# Editing a minibinder against an NlpC/P60 family protein

The starting design was a 63-residue, three-helix minibinder set against an NlpC/P60 family protein from Gammaproteobacteria. Every structure and binding effect here was computed rather than measured.

Target: MRDKILSEFAQWEGVKYKLGGTSKKGIDCSSLMQEIYHGAFADTLNERLPRTTARQISHGVSAPRADLRPGDLVFFRMTPAERHVGVYIGDSEFIHASTSQGVKISSLQNDYWVKRYTTARRVIV

Starting binder: GLSEEEKREARRLAKAFDDYFDEYGTNEEEMASNEEYQRLERIFKSLAKNQPEIYEYILSLLN

Predicted starting complex, target first:
Amino acid sequence: MRDKILSEFAQWEGVKYKLGGTSKKGIDCSSLMQEIYHGAFADTLNERLPRTTARQISHGVSAPRADLRPGDLVFFRMTPAERHVGVYIGDSEFIHASTSQGVKISSLQNDYWVKRYTTARRVIV
Amino acid sequence: GLSEEEKREARRLAKAFDDYFDEYGTNEEEMASNEEYQRLERIFKSLAKNQPEIYEYILSLLN
């Protein structure tokens, strides 16, 4: 699971953030999750993730923070108008489209992300 | 482009939201009933809808 996710990440690493973006010219956080899941789990999943963070946050089953597993979607409150989503890859790390730095790996041990963390969802059970 | 005044206000709003988390944390049920969160929510939703250049600039200031 982790290796397939990282293989997809390598194709997107460094792509700039763009609200509403769906391509290598710019991608947003939830569209990145669609791309990673499609590339990594097409042979396991019959459908794409929903397009928006608002729909992704209720997709799958709740995953406890203490039991995060590679592939779990992790959610944050980025602004009062915008949720943010990433995919957990183990070792307190997650892949996301950073609004300032583009597609990258960040840490759940970083205070910025810790205080913004809201919930997680497990899609592949 | 954005004026310097617009950039200063965007930075103030980004900081105000960051300060909210330092004070209150991230419990979404508590956020929904918090008056400061509700005030920031109205501002940010209006920016996202009506002034997308300013909103995108705010997003560029975040991680």
């Amino acid at each position: 699971m982790r290796d397939k996710i990282l293989s997809e990440f390598a194709q997107w690493e460094g792509v700039k953030y763009k609200l509403g973006g769906t391509s290598k010219k710019g991608i947003d956080c939830s569209s990145l999750m669609q791309e990673i899941y499609h590339g990594a789990f097409a042979d396991t999943l019959n459908e794409r993730l929903p397009r928006t963070t608002a729909r992704q946050i209720s997709h799958g089953v709740s995953a406890p923070r203490a039991d995060l597993r590679p592939g779990d979607l992790v959610f944050f409150r980025m602004t009062p108008a915008e949720r943010h989503v990433g995919v957990y890859i183990g070792d307190s790390e997650f892949i996301h489209a950073s609004t300032s730095q583009g597609v990258k790996i960040s840490s759940l041990q970083n205070d910025y992300w810790v205080k913004r963390y809201t919930t997680a969802r497990r899609v592949i059970v | 482009g954005l004026s310097e005044e617009e950039k200063r206000e965007a930075r103030r709003l980004a900081k105000a939201f960051d300060d909210y988390f330092d004070e209150y944390g991230t419990n979404e049920e508590e956020m929904a009933s918090n008056e400061e969160y509700q005030r920031l929510e109205r501002i940010f939703k209006s920016l996202a809808k009506n002034q997308p250049e300013i909103y995108e600039y705010i997003l560029s200031l975040l991680n």

Binder helices 1 and 2 gathered around the target's R77–A81 stretch, while acidic side chains paired with target R77, R83, K115 and R116. Helix 3 and the tail reached target K18, L19, T99, S100, Y112 and W113. Edited positions always belong to the binder.

## Trial 1: F to W at position 17, A to K at 48

Binder F17 lay against target M78, T79 and P80; A48 had no lasting contact. Checked in silico, the pair looked like an upgrade and became the running best.

W17 added target R77 and a hydrogen bond to M78's backbone. K48 bonded to the backbone of target A81 and formed a salt bridge with E82. The indole NH, the new charge or both probably helped.

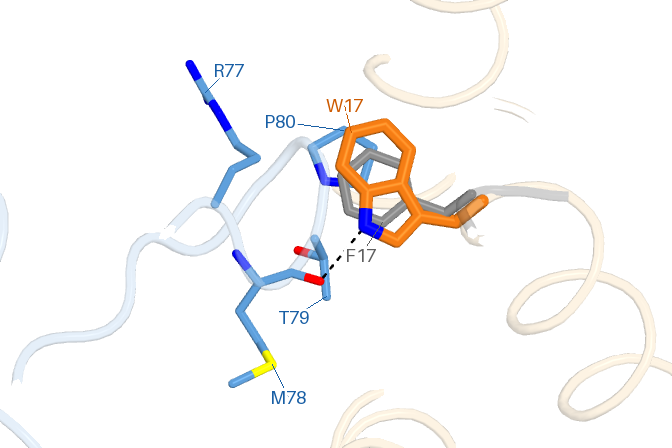
F to W at position 17, old side chain gray and new orange, with target R77, M78, T79 and P80 in blue. The close-ups each come from a single predicted structure, whose polar contacts are dashed; the text follows the consensus of the predictions, so the two can differ.

## Trial 2: F to W at position 44, Y to I at 55

Binder F44 rested on target T79 and P80. Y55 touched target L19 and A81 and hydrogen-bonded to T79 and E82. Owing to these edits, the modelled complex weakened.

W44 added target E82, but I55 held nothing steadily. Losing tyrosine's reach and hydroxyl was the likelier cost.

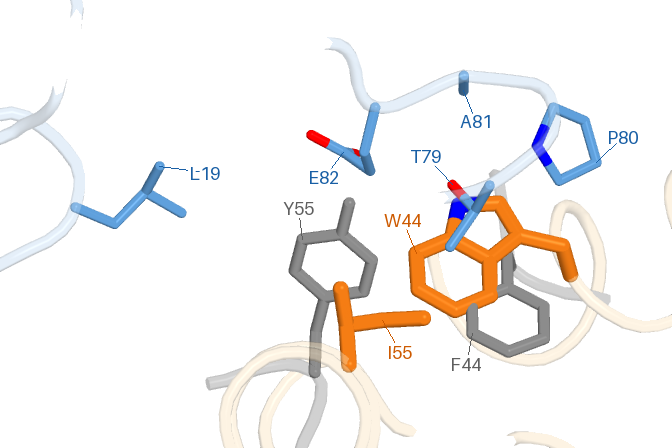
F to W at position 44 and Y to I at 55, near target T79, P80 and E82.

## Trial 3: L to V at position 59, S to N at 60

Binder L59 met target T99 through packing and a backbone hydrogen bond; S60 grazed target T99 and S100. Given both edits, predicted binding dropped.

V59 only brushed target T79, and N60 found no partner. Both replacements suit helices poorly, which may have unsettled helix 3.

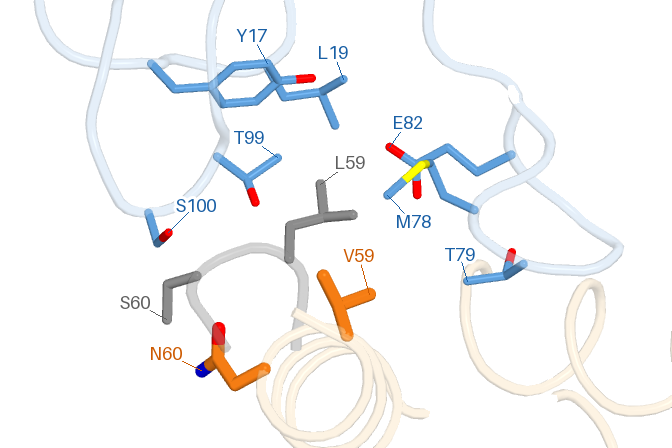
L to V at position 59 and S to N at 60, near target T79, T99 and S100.

## Trial 4: E to K at position 28, L to H at 62

Binder E28 formed salt bridges with target R77 and R83. L62 touched target M78 and bonded through its backbone to S100. In silico, this variant looked like a downgrade.

K28 instead met target T118 and Y117's backbone, while H62 leaned on target Y112. Reversing a charge beside two arginines probably hurt.

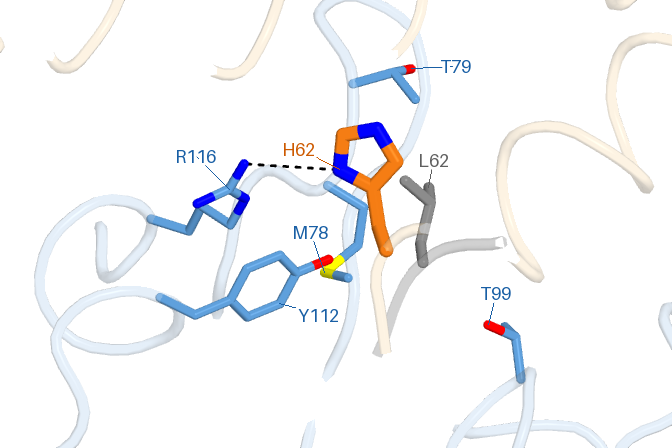
L to H at position 62, near target M78 and Y112.

## Trial 5: L to I at position 40, N to L at 63

Binder L40 skimmed target P80. N63 lay against target Y112 and W113, its backbone bonding to T99 and Y112. With these edits, the predicted complex weakened.

No reliable pose emerged, so contacts could not explain the loss.

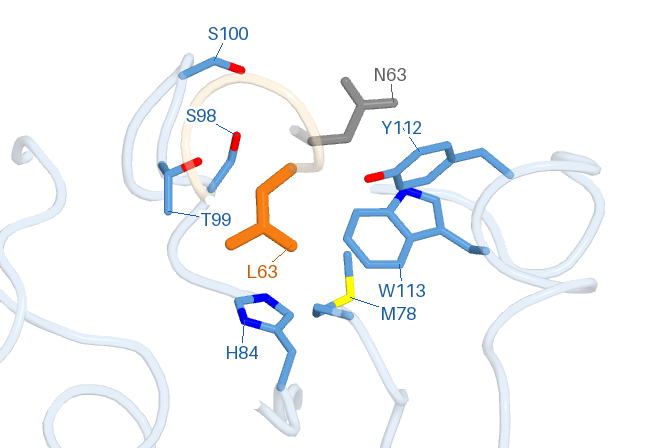
N to L at position 63, near target T99, Y112 and W113.

## Trial 6: D to W at position 18, Y to S at 55

Binder D18 paired with target R116, and Y55 bonded to target T79 and E82. Given these replacements, computed binding dropped sharply.

The binder's placement was uncertain. Removing a salt bridge and an aromatic anchor together plausibly cost too much.

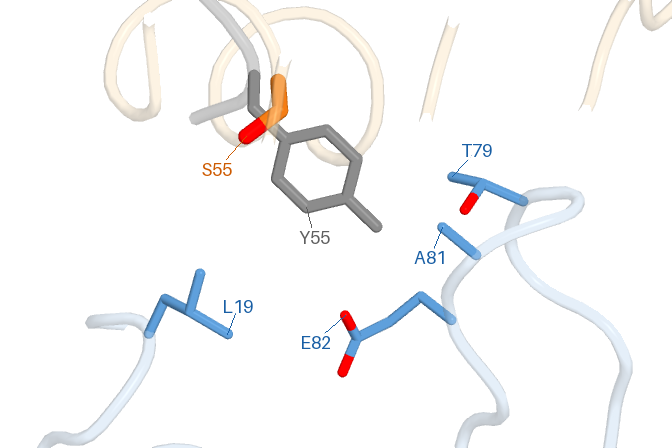
Y to S at position 55, overlaid on the earlier design's pose, near target L19, T79, A81 and E82.

## Trial 7: Y to W at position 37, N to F at 63

Binder Y37 touched target P80, while N63 held target T99, Y112 and W113. Checked computationally, the larger residues looked like a downgrade.

W37 added target R77, and F63 added target M78 and H84, but binder L62 lost target M78 and S100. The phenyl ring may have displaced its neighbour; added contacts did not ensure a better prediction.

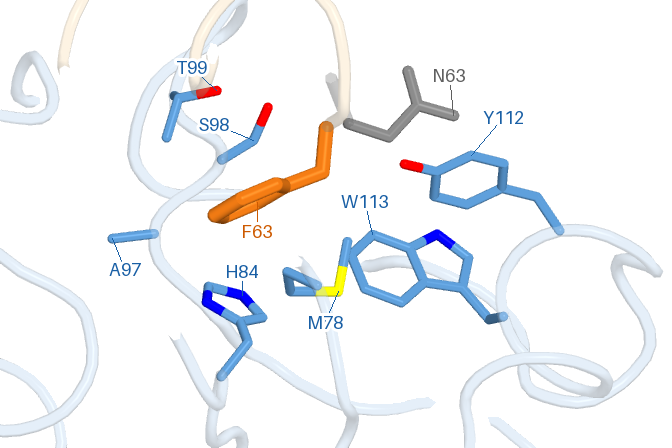
N to F at position 63, near target M78, H84, Y112 and W113.

## Trial 8: W to F at position 17, L to Q at 59

Binder W17 covered target R77–P80, and L59 met target T99. Owing to this pair, the modelled complex weakened.

F17 kept the packing but lacked the hydrogen bond to target M78. Q59 traded target T99 for a bond to E82. Either loss could have mattered.

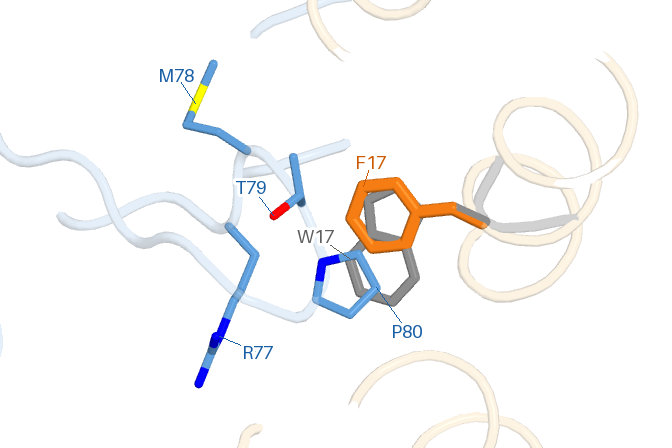
W to F at position 17, the old binder overlaid on the new pose, near target R77–P80.

## Trial 9: E to R at position 56, N to Q at 63

Binder E56 paired with target K18 and touched L19; N63 held target T99, Y112 and W113. Given these edits, predicted binding fell.

R56 made no stable contact, and Q63 retained only target Y112. Repulsion from target K18 may have loosened this end of the binder.

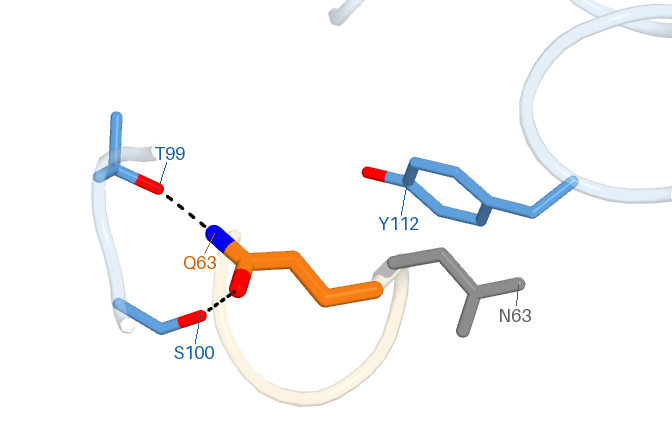
N to Q at position 63, the old binder overlaid on the new pose, near target T99, S100 and Y112.

## Trial 10: F to L at position 21, N to Q at 63

Binder F21 lay against target R77 and R116; N63 still held target T99, Y112 and W113. In silico, this pair looked like a large upgrade and became the running best.

L21 settled against target K115 and R116, Q63 kept both aromatic partners, and binder T26 engaged target R116–T118. Since Q63 also appeared in the previous trial's loss, the smaller leucine seemed the likelier contributor, though neither edit was tested alone.

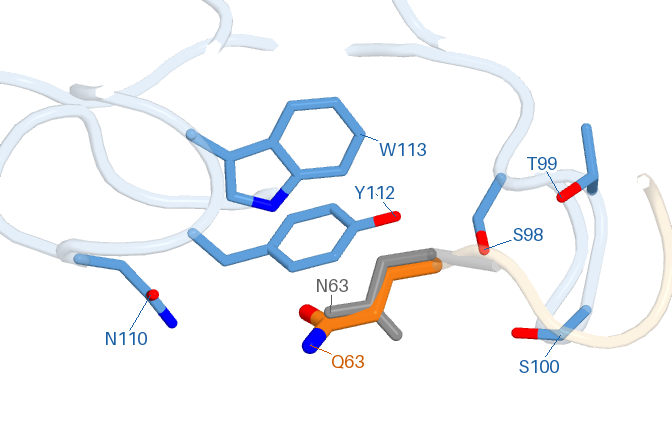
N to Q at position 63, near target T99, Y112 and W113.

## Trial 11: D to N at position 18, T to V at 26, M to Q at 31, L to G at 62

Binder D18 paired with target K115 and R116, and T26 met target R116–T118. M31 touched target R77, while L62 met target M78, T99 and S100. Owing to all four edits, the predicted complex strengthened, giving a new running best.

N18 hydrogen-bonded to target R116, and V26 nestled against target R77, R116 and T118. Q31 and G62 made only glancing contact. Glycine's flexibility perhaps let binder Q63 form its new bonds to target S98 and T99, but no edit was isolated.

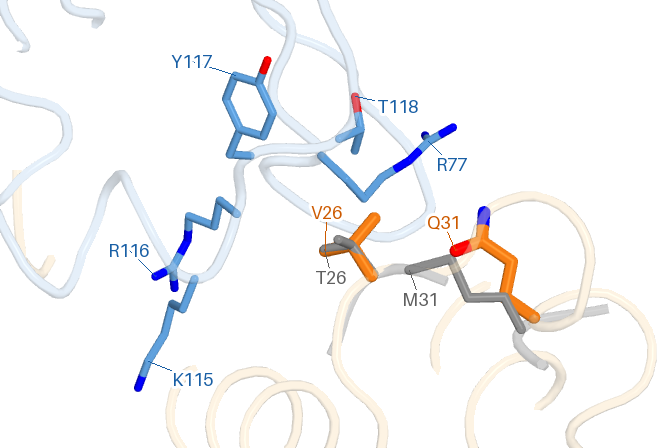
T to V at position 26 and M to Q at 31, near target R77, R116 and T118.

## Trial 12: K to A at position 49, I to M at 54

Neither binder residue touched the target consistently. Given these edits, computed binding stayed about level, and the running best stood.

A49 and M54 were equally uninvolved, which probably explained the tolerance.

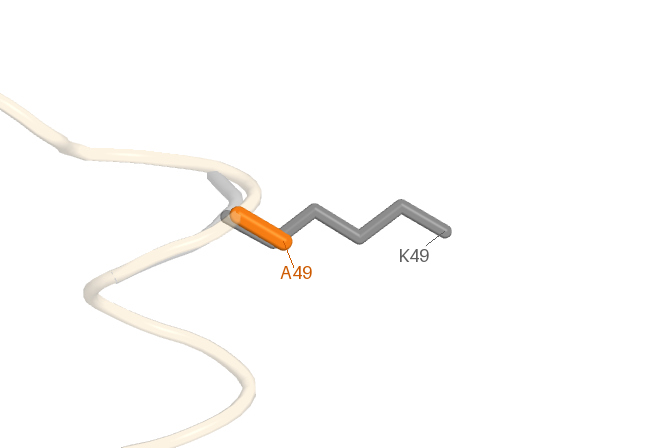
K to A at position 49, with no target residue near enough to draw.

## Trial 13: L to V at position 40, L to F at 59

Binder L40 grazed target P80; L59 lightly touched target M78, T79, E82, T99 and Y112. Checked in silico, the pair looked like a major downgrade.

Both replacements made firmer contact, yet binder E28 lost target T118 and binder K45 lost target A81. Crowding by phenylalanine was possible, but the contacts did not explain so large a loss.

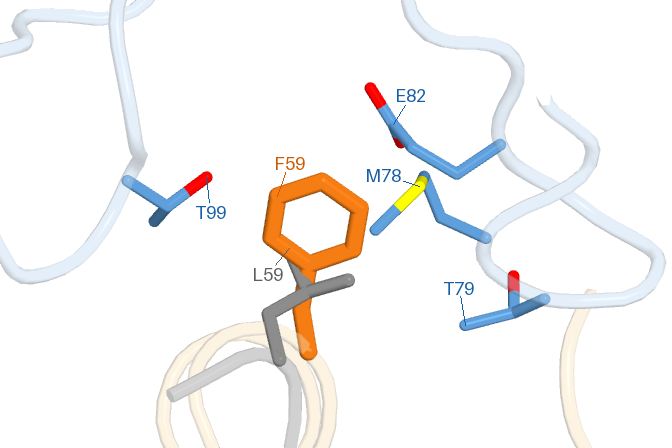
L to F at position 59, near target M78, T79, E82 and T99.

## Trial 14: L to P at position 21, E to R at 28, F to Y at 44, Q to F at 63

Binder L21 touched target K115 and R116, and E28 paired with target R77 and R83. F44 covered target T79 and P80; Q63 held target S98, T99, Y112 and W113. With these edits, the modelled complex weakened greatly.

No dependable pose resulted. Proline probably disturbed helix 1, and arginine would have faced like charges.

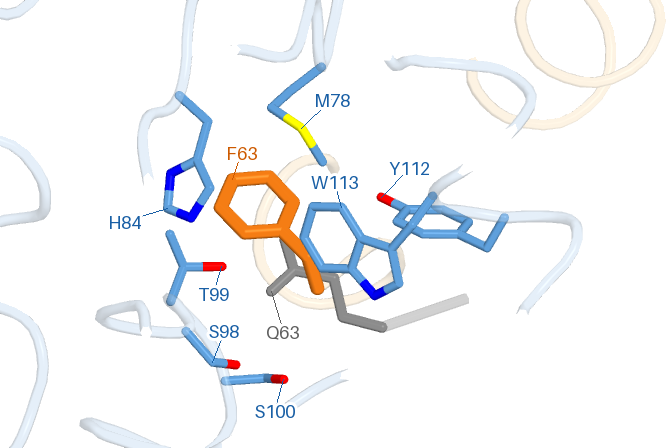
Q to F at position 63, near target S98, T99, Y112 and W113.

## Trial 15: N to Q at position 18, L to W at 21

Binder N18 bonded to target R116, and L21 rested on target K115 and R116. Given the larger residues, predicted binding dropped steeply.

Q18 kept its bond. W21 reached target R77, T118 and K115's backbone, but binder D22 lost its salt bridge and binder V26 lost both target arginines. The bulky indole likely displaced them.

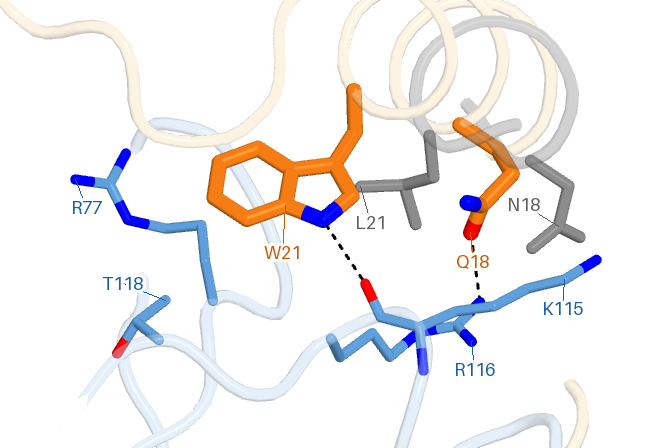
N to Q at position 18 and L to W at 21, near target R77, K115, R116 and T118.

## Trial 16: F to Y at position 44, G to M at 62

Binder F44 covered target T79 and P80, while G62 brushed target Y112. In silico, the pair looked like a wash and was not kept.

Y44 preserved the packing. M62 met target M78, T79 and S100, but binder Q63 lost its bond to target S98, so gains and losses may have cancelled.

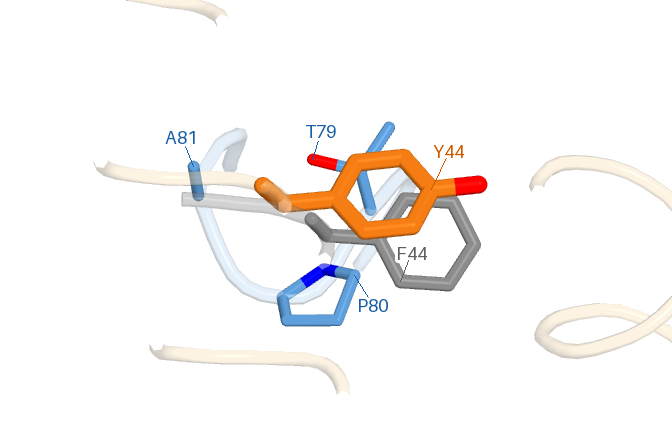
F to Y at position 44, near target T79, P80 and A81.

## The overall best and what the target wants

The trial 11 design, carrying the edits of trials 1, 10 and 11, ranked best. It had a confidently modelled interface and was predicted to bind far better than the start.

Final binder: GLSEEEKREARRLAKAWNDYLDEYGVNEEEQASNEEYQRLERIFKSLKKNQPEIYEYILSLGQ

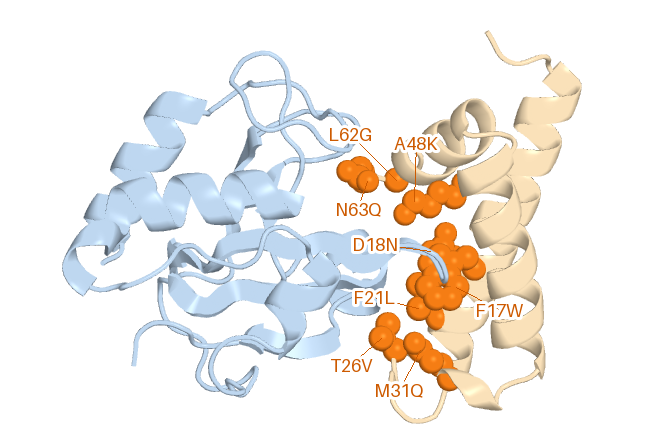
The final complex, target pale blue and binder pale orange, with side chains that differ from the start as orange spheres.

Although edits always came in groups, the predictions favored aromatics around target R77–E82: tryptophan at binder position 17, tyrosine at 37 and 55, and phenylalanine or tyrosine at 44. They favored complementary charges, with binder D22 facing target K115, E28 facing target R77 and R83, and K48 facing target E82. Compact aliphatic residues at 21 and 26 suited the surface around target R116, and glutamine at 63 suited target S98, T99, Y112 and W113.

The predictions disfavored variants with positive charge at binder positions 28 or 56, proline or tryptophan at 21, hydrophobic residues at 63, or replacements for Y55 or L59.